# Fitting a nanobody to a plant SOUL heme-binding protein

A tryptophan in a proline-rich loop was the landmark of this site on the target, a SOUL heme-binding protein from vascular plants (Tracheophyta).

Target sequence: MGMVLGKISVETPKYELVRKEDGFEVRDYAPRIIAEVSYDPAEMRSGRDGGFSILADYIGALGKPKNEPAQKIAMTAPVITKQSSSGGAIANAPVIESKSDGRVTMQFVLPSGLTMESIPRPMDERVRVIPLPQQKFGVLGFTGVAGDDLVKNKVELLRKNLAAAGYQVAGDYILARYNPPWTPGFLRTNEVMLPLE

Starting nanobody: QVQLQESGGGLVQAGGSLRLSCAASGRTSRLDFIGWFRQAPGKEREFVTAIGWKIDLANYADSVKGRFTISRDNAKNTAYLQMNSLKPEDTAVYYCAGGRIDPDTGEGEYDYWGQGTQVTVSS

The predicted pose of the binder on its target:
Amino acid sequence: MGMVLGKISVETPKYELVRKEDGFEVRDYAPRIIAEVSYDPAEMRSGRDGGFSILADYIGALGKPKNEPAQKIAMTAPVITKQSSSGGAIANAPVIESKSDGRVTMQFVLPSGLTMESIPRPMDERVRVIPLPQQKFGVLGFTGVAGDDLVKNKVELLRKNLAAAGYQVAGDYILARYNPPWTPGFLRTNEVMLPLE
Amino acid sequence: QVQLQESGGGLVQAGGSLRLSCAASGRTSRLDFIGWFRQAPGKEREFVTAIGWKIDLANYADSVKGRFTISRDNAKNTAYLQMNSLKPEDTAVYYCAGGRIDPDTGEGEYDYWGQGTQVTVSS
Repeated sequence: MGMVLGKISVETPKYELVRKEDGFEVRDYAPRIIAEVSYDPAEMRSGRDGGFSILADYIGALGKPKNEPAQKIAMTAPVITKQSSSGGAIANAPVIESKSDGRVTMQFVLPSGLTMESIPRPMDERVRVIPLPQQKFGVLGFTGVAGDDLVKNKVELLRKNLAAAGYQVAGDYILARYNPPWTPGFLRTNEVMLPLE
Repeated sequence: QVQLQESGGGLVQAGGSLRLSCAASGRTSRLDFIGWFRQAPGKEREFVTAIGWKIDLANYADSVKGRFTISRDNAKNTAYLQMNSLKPEDTAVYYCAGGRIDPDTGEGEYDYWGQGTQVTVSS
């Protein structure tokens, strides 16, 4: 049992559950290491895949790993995306602000057995390997395809619930997708997460 | 355009095994992932399993975990579904399906579908 060709046992980031309520959790995530790429979605017309494929190349999921010394790195869940801040303009802008400033950052959390010393260097200069500190998050899970409108609605709900519970948000949200992109929407697990002070 | 053609369906006793094949042709460079759905009479089509065409990552519906294995052979443009420990509940038309991953969002949709192959599991 469990011997499945093409099946990968998938690690997730470790955390302590601090609080569980209707409509959100508070989790205290342990230090972790991520590989990330930032890109402008409008510039992805060159034919090669976007942030997911760049990171998949780094870990070796698409074949020979684009790292040095060459080493395949196990894929984990979730895949994290976040948008670069467009300078607060979204918070008070009426509508028409340009979306050309909306860069996306995608992150893979690397397996917990790796250290900054043991992780191979990316050959693609767009990929950065970054240690992240312990961090508390408010978290709200949902199903479905995580399109922009659904994500925006879930983030606003999470902000409301956290504020009502007395928490202060320390930064922009992140989106965590736990399933491969070919998973039908009704079977997906997604989370929006807001860092807490 | 990508065309998908299933083969290997048939009648099998409960507890038995069957292997389905899905041959892909046409512009296979547009396939990022491939998988299997099934539809029993009077029921909605349900997801069974899928795998990345290049990415070695598969996932399975809970009802088939541990019994079914998806694989692919990119040199032959073919995906396979090995079905072991078959149950009468696995009786369905099995459809091969695949698509592209949107480079902006990282989301995939099943744009290409085969005609289906019948699998019947008798008690």

All structures and outcomes here were computed from predicted interfaces, not measured. Numbering runs sequentially along each chain, without an antibody scheme.

At the start, binder Phe33, Ala50, Leu57, Ile101 and Tyr110 surrounded that tryptophan, Trp182. Framework residues Phe37 and Phe47 rested on target Pro184. In CDR3, Glu107 formed salt bridges with target Arg177 and Arg188, while Gly108 made a backbone hydrogen bond with target Pro181.

## Trial 1: D56N, D104P, G106S

With D56N, D104P and G106S, the nanobody was predicted to bind less strongly. The original residues had only grazed the target, and their replacements made no lasting contact. However, the binder shifted, and its Glu107 lost the salt bridges to target Arg177 and Arg188. Adding proline and removing glycine both restrict a backbone, so CDR3 may have been reshaped, although no mutation could be blamed individually.

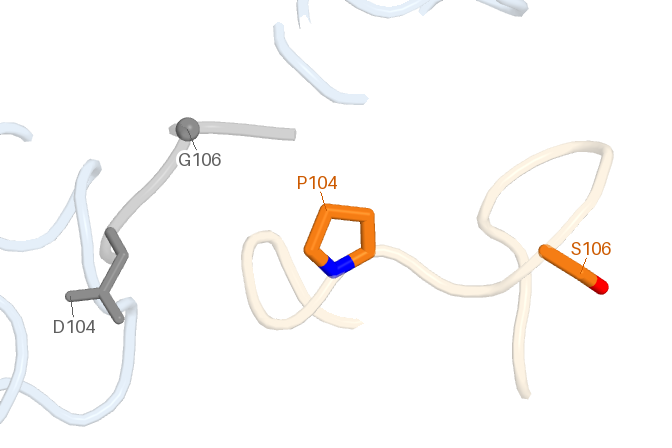
D104P and G106S, with the old binder laid onto the new pose, old side chains gray and new ones orange; target residues, otherwise blue, are too distant to appear. These views use one predicted model apiece and draw its polar contacts as dashes; only those that persist from model to model count as bonds in the text.

## Trial 2: L57I, D104N, G108V

If tested, L57I, D104N and G108V would be expected to come out far behind the running best. Binder Leu57 had lain against target Pro180 and Trp182, and binder Gly108 had bonded to the same loop. The variant could not be placed reliably, leaving its contacts unknown. Crowding by the branched valine was one possible cause.

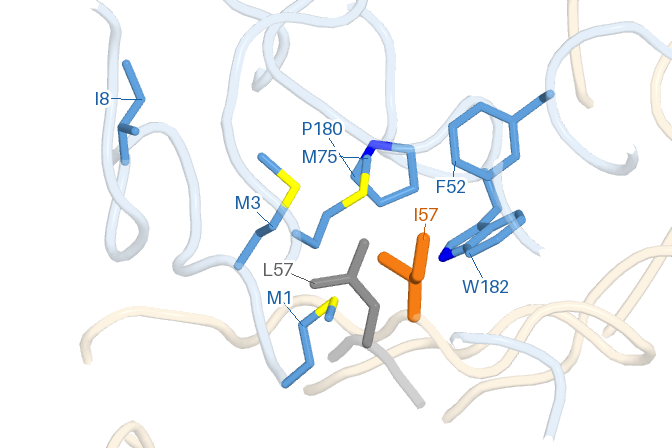
L57I, with target residues including Phe52, Met75, Pro180 and Trp182.

## Trial 3: G52K, D104P, Y110F

Together, G52K, D104P and Y110F hurt predicted binding severely. Binder Gly52 had sat at the edge of target Trp182, while binder Tyr110 had both packed against that residue and hydrogen-bonded to its backbone. No dependable complex emerged. Lysine added bulk and charge, and phenylalanine removed a hydroxyl, so either could have contributed, as could the proline.

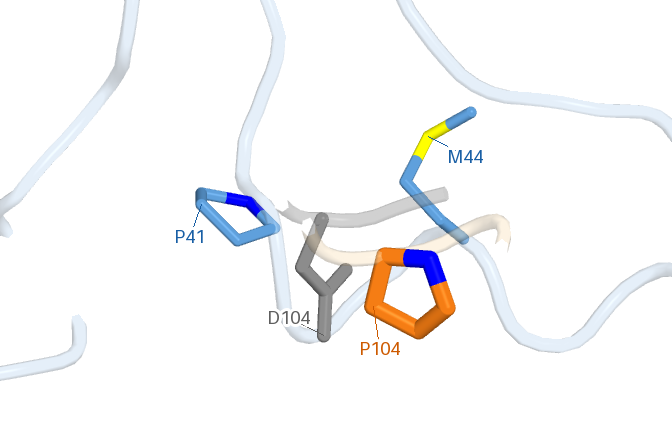
D104P beside target Pro41 and Met44, with the variant laid onto the earlier pose.

## Trial 4: G52N

By prediction, G52N was likely a large setback. This CDR2 glycine had only brushed target Trp182, yet replacing it was enough to leave the binding arrangement uncertain. A residue with little contact can still matter: glycine probably left room for the tryptophan or allowed a backbone shape the loop needed.

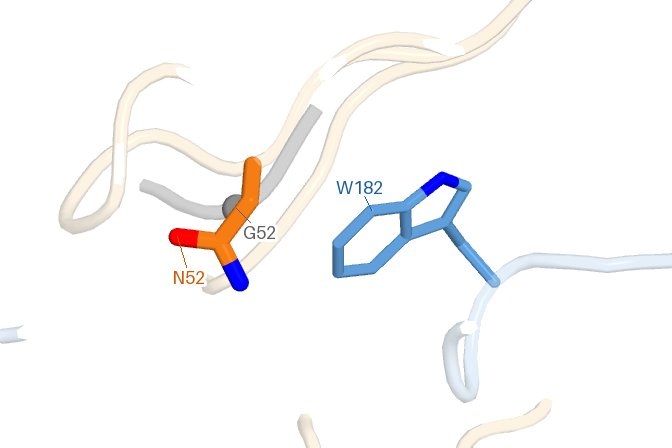
G52N beside target Trp182.

## Trial 5: D104S, G108L

When D104S and G108L were modeled, the complex was greatly destabilized. Binder Asp104 had been peripheral, whereas Gly108 had bonded backbone to backbone with target Pro181. Such a close approach may leave no space for leucine, but the variant gave no trustworthy structure to confirm this.

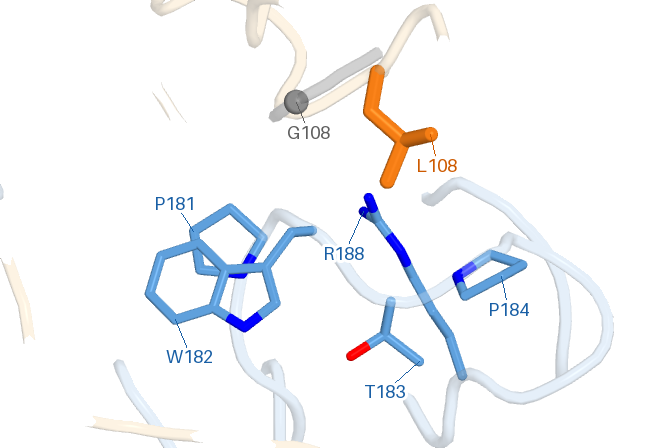
G108L with target Pro181, Trp182, Thr183, Pro184 and Arg188.

## Trial 6: F33Y, G52N, E107S

Relative to the running best, F33Y, G52N and E107S made a much poorer predicted binder. Its position on the target was unresolved. Binder Phe33 had touched target Trp182, and serine lacked the charge with which binder Glu107 had paired with target Arg177 and Arg188. Since G52N had been damaging alone, little could be learned about its companions.

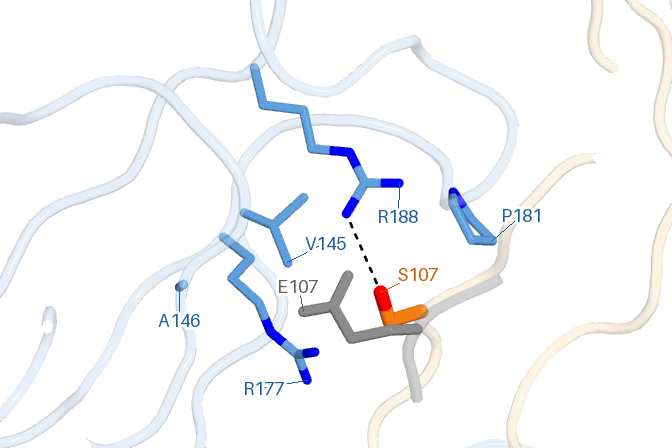
E107S with target Val145, Arg177, Pro181 and Arg188.

## Trial 7: P103L, Y110Q

Mutated by P103L and Y110Q, the nanobody was predicted to bind more strongly, and it became the running best. Binder Pro103 had skimmed target Gly50 and Gly51, whereas leucine reached target Phe52, Pro181 and Trp182. Binder Gln110 gave up the tyrosine's hold on Trp182.

The binder also moved, bringing its Ile55 onto the tryptophan but breaking the bridge from its Glu107 to target Arg177. The added hydrophobic packing plausibly outweighed the losses, though neither mutation was tried alone.

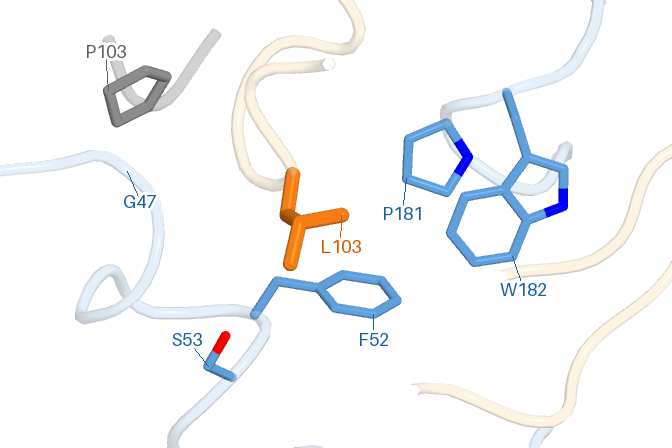
P103L with target Phe52, Pro181 and Trp182, the old binder laid onto the new pose.

## Trial 8: I51V, I55G

In a test, I51V and I55G would be expected to fall well behind the running best. Binder Ile51 had scarcely met the target, but Ile55 had covered a hydrophobic patch formed by target Phe52, Leu62 and Trp182. Glycine offered no side chain for that patch, which may explain why no convincing complex was found.

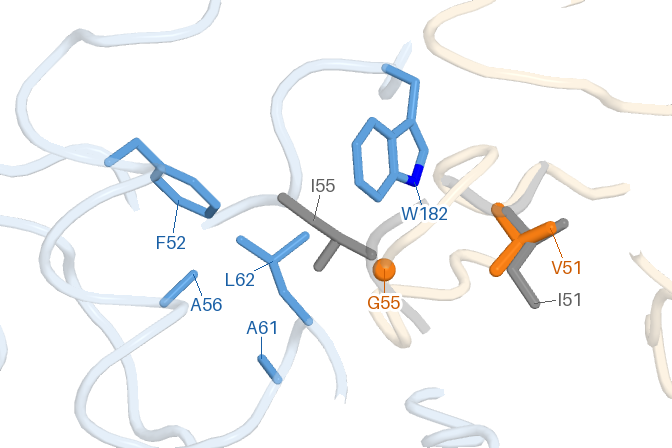
I55G and I51V with target Phe52, Leu62 and Trp182, the variant laid onto the earlier pose.

## Trial 9: R30S, L103D, Q110Y

The combination of R30S, L103D and Q110Y helped predicted binding and was carried forward. Binder Asp103 exchanged leucine's hydrophobic contacts for hydrogen bonds along the target backbone from Gly50 to Ser53, and with the Ser53 side chain. A target helix begins here, and the exposed backbone NH groups at a helix start typically welcome a carboxylate.

As the binder repositioned, its restored Tyr110 regained target Trp182 and its Phe37 returned to target Pro184. Binder residue 30 had no stable contact before or after. The gain could not be divided among the mutations.

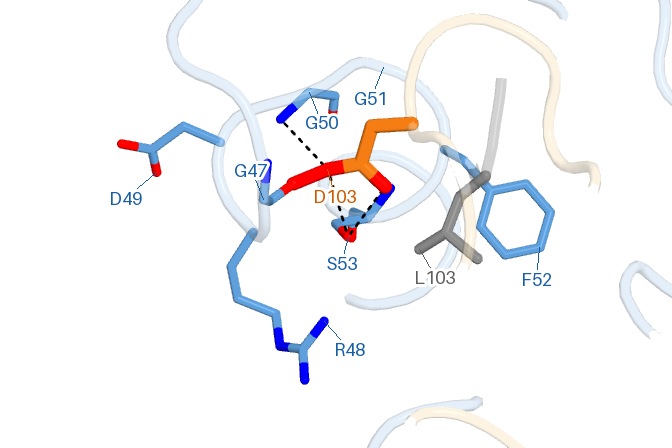
L103D beside the target stretch from Gly47 to Ser53.

## Trial 10: D103T, T105Y

D103T with T105Y was, as computed, likely a major setback. Binder Thr103 still touched target Gly50 but lost the hydrogen-bond network. Binder Tyr105 reached beyond target Arg177 to Phe52, Val79 and Pro181, yet the binder shifted and its Glu107 parted from Arg177. The extra aromatic packing apparently could not repay the lost polar bonds.

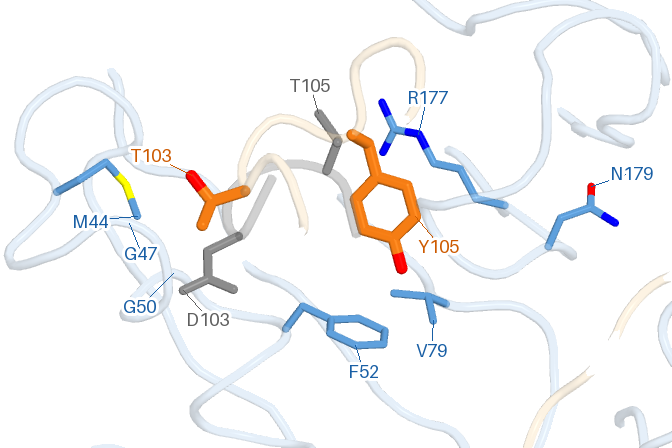
D103T and T105Y with target Gly50, Phe52, Val79 and Arg177.

## Trial 11: R100F, E107D

Modeling R100F and E107D destabilized the complex. Binder Phe100 removed a positive charge near target Arg48 but found no partner. The shorter Asp107 kept the salt bridges to target Arg177 and Arg188 while losing its packing against Arg188, and binder Asp104 lost a hydrogen bond to target Tyr39. Reach may therefore have mattered alongside charge, although the mutations were not separated.

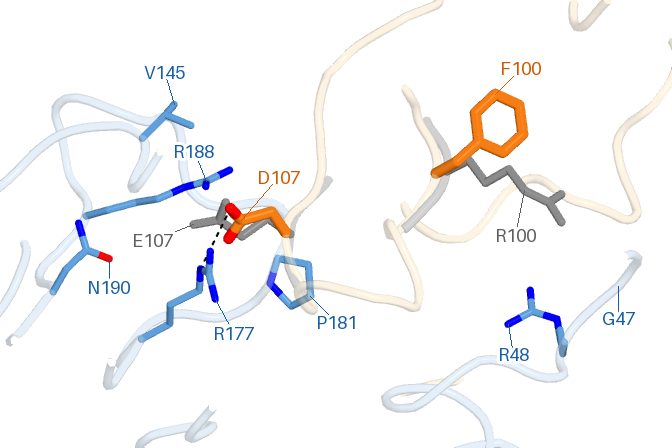
E107D and R100F with target Arg48, Arg177 and Arg188.

## Trial 12: S29P, D104F, T105A

Compared with the running best, S29P, D104F and T105A gave a far poorer predicted binder. Binder Phe104 lost the aspartate's hydrogen bond to target Tyr39 and only glanced off target Met44 and Asp148. Binder Ala105 hardly reached target Arg177, where threonine had packed. The binder moved, and its Asp32 lost a salt bridge to target Arg48, perhaps because Pro29 altered CDR1.

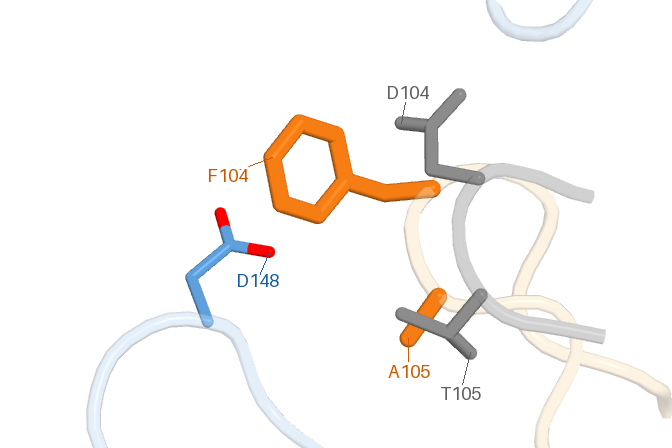
D104F and T105A with target Asp148, the old binder laid onto the new pose.

## Trial 13: G52D, D103N

Carrying G52D and D103N, the nanobody was predicted to bind much less strongly. No reliable placement was obtained. Asparagine removed the binder's charge at the target helix start, but the loss of binder Gly52 may have sufficed, since every variant replacing it had fared similarly.

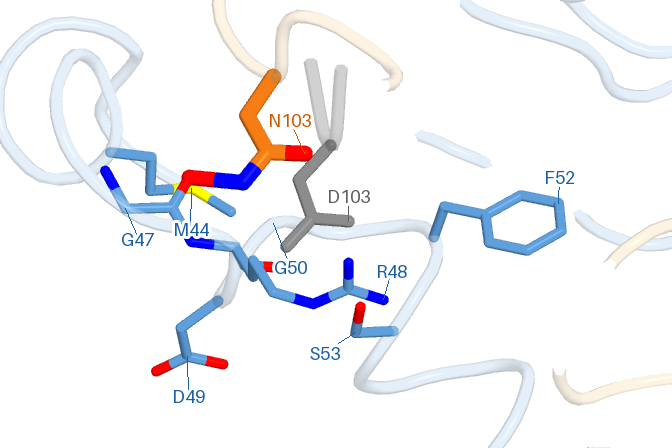
D103N with target Gly50, Phe52 and Ser53 among its neighbors.

## Trial 14: L57A

If tested, L57A would be expected to come out ahead of the running best, and it was kept. Binder Ala57 still touched target Trp182, although it gave up leucine's contact with target Pro180 and a backbone hydrogen bond to Trp182. Elsewhere, binder Asp104 gained packing against target Tyr39, while binder Asn59 lost its bond to target Thr183. These contacts did not readily explain the gain; a smaller side chain may have eased crowding.

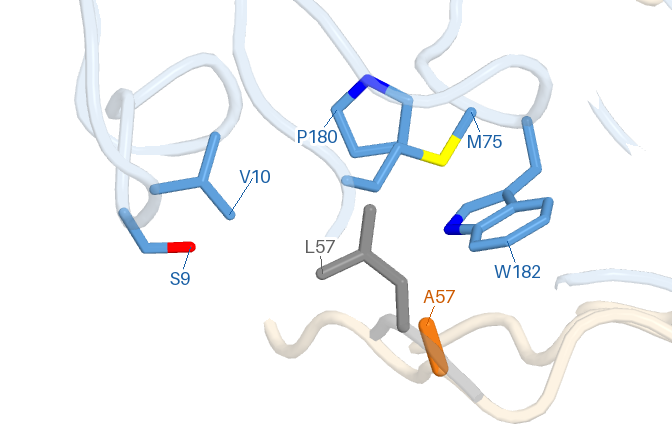
L57A with target Met75, Pro180 and Trp182.

## Trial 15: R100Y, D104I

The R100Y and D104I pair was roughly neutral for predicted binding and was not kept. Binder Tyr100 removed the like charge near target Arg48 without forming a persistent contact. Binder Ile104 bonded to target Tyr39 through backbone and lay against target Pro41, Met44 and Arg45. This edge of the site seemed to accept a hydrophobic side chain without clearly rewarding it.

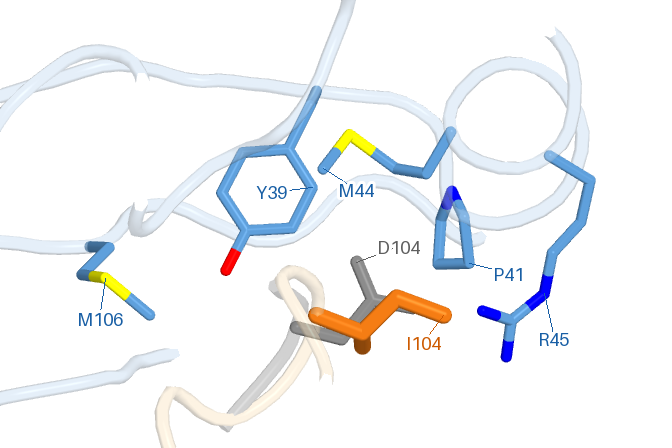
D104I with target Tyr39, Pro41, Met44 and Arg45.

## Trial 16: G108D

G108D was likely a severe setback for predicted binding. The backbone of binder Gly108 had hydrogen-bonded to target Pro181 and Arg188, and the variant had no well-defined bound position. Even an acid near an arginine was not tolerated. Together with the valine and leucine variants, this suggested a need for glycine's small size or backbone freedom.

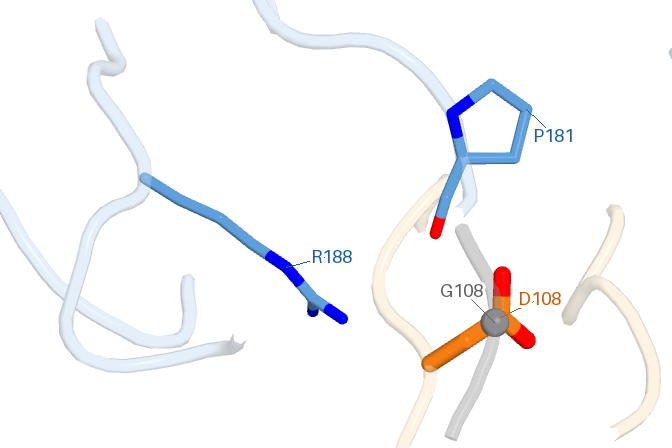
G108D with target Pro181 and Arg188, the variant laid onto the earlier pose.

## Trial 17: D103E

When D103E was modeled, the stability of the complex was essentially unaffected, so aspartate stayed. Binder Glu103 still packed against target Gly50 and Ser53 and hydrogen-bonded to target Phe52 and Ser53. The helix start apparently accommodated a carboxylate on either length of side chain.

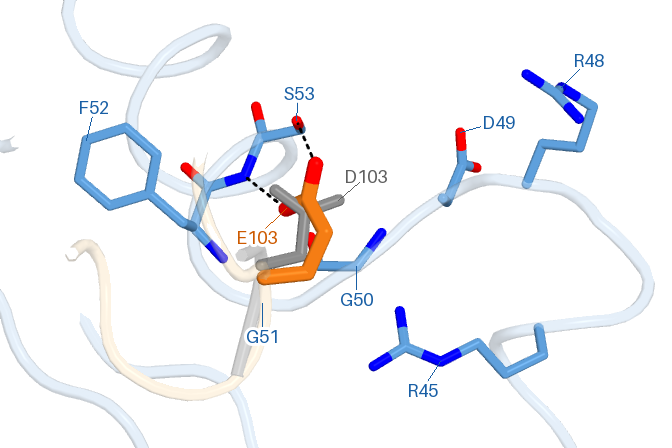
D103E with target Gly50, Gly51, Phe52 and Ser53.

## Trial 18: D32N

Relative to the running best, D32N made a poorer predicted binder. Binder Asp32 had formed a salt bridge with target Arg48, whereas asparagine held no regular contact. The bridge from binder Glu109 to target Arg188 also disappeared. Because aspartate and asparagine are similar in size, charge was probably what counted.

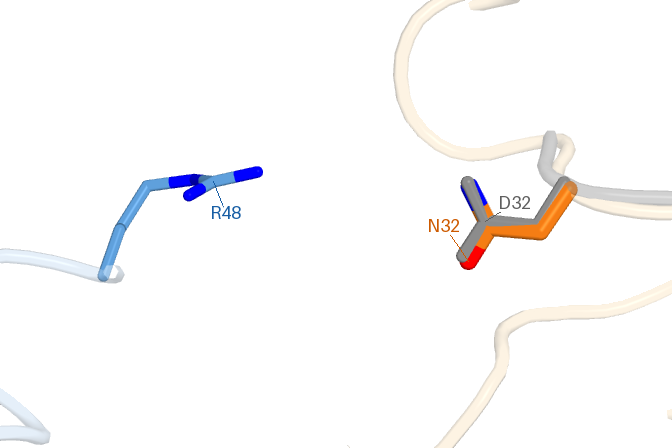
D32N beside target Arg48.

## What this target wants from a binder

The best design came from trial 14. It differed from the start by R30S, L57A and P103D, and was predicted to bind far better.

Final sequence: QVQLQESGGGLVQAGGSLRLSCAASGRTSSLDFIGWFRQAPGKEREFVTAIGWKIDAANYADSVKGRFTISRDNAKNTAYLQMNSLKPEDTAVYYCAGGRIDDDTGEGEYDYWGQGTQVTVSS

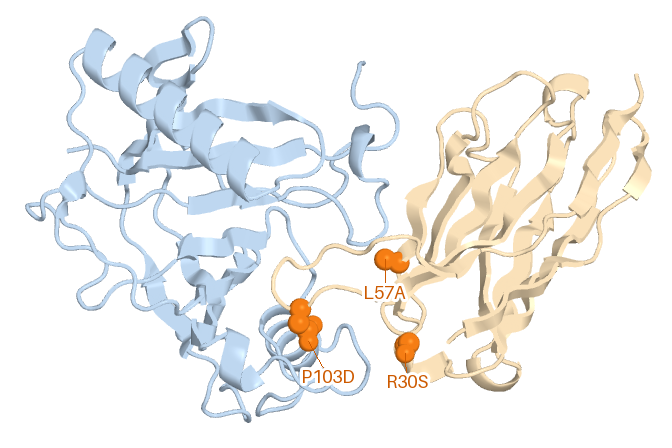
The whole final complex, with the target pale blue, the binder pale orange and side chains that differ from the start as orange spheres.

The predictions favored a largely hydrophobic enclosure for target Trp182, built from binder Phe33, Ala50, Ile55, a small Ala57 and Tyr110, with hydrogen bonds from Asn59 and Tyr110. Framework Phe37 and Phe47 covered target Pro184, though neither was varied.

Around that core, they favored acidic binder residues: aspartate or glutamate at 103 for the target helix start, Asp32 for target Arg48, and probably the full length of Glu107 for target Arg177 and Arg188. Binder positions 100 and 104 allowed some variation, but no variant that removed the apparent repulsion at Arg100 came out ahead.

The predictions argued most consistently against replacing binder Gly52 or Gly108. They also disfavored variants that stripped away binder Ile55 or added aromatic bulk to CDR3 while giving up its polar bonds.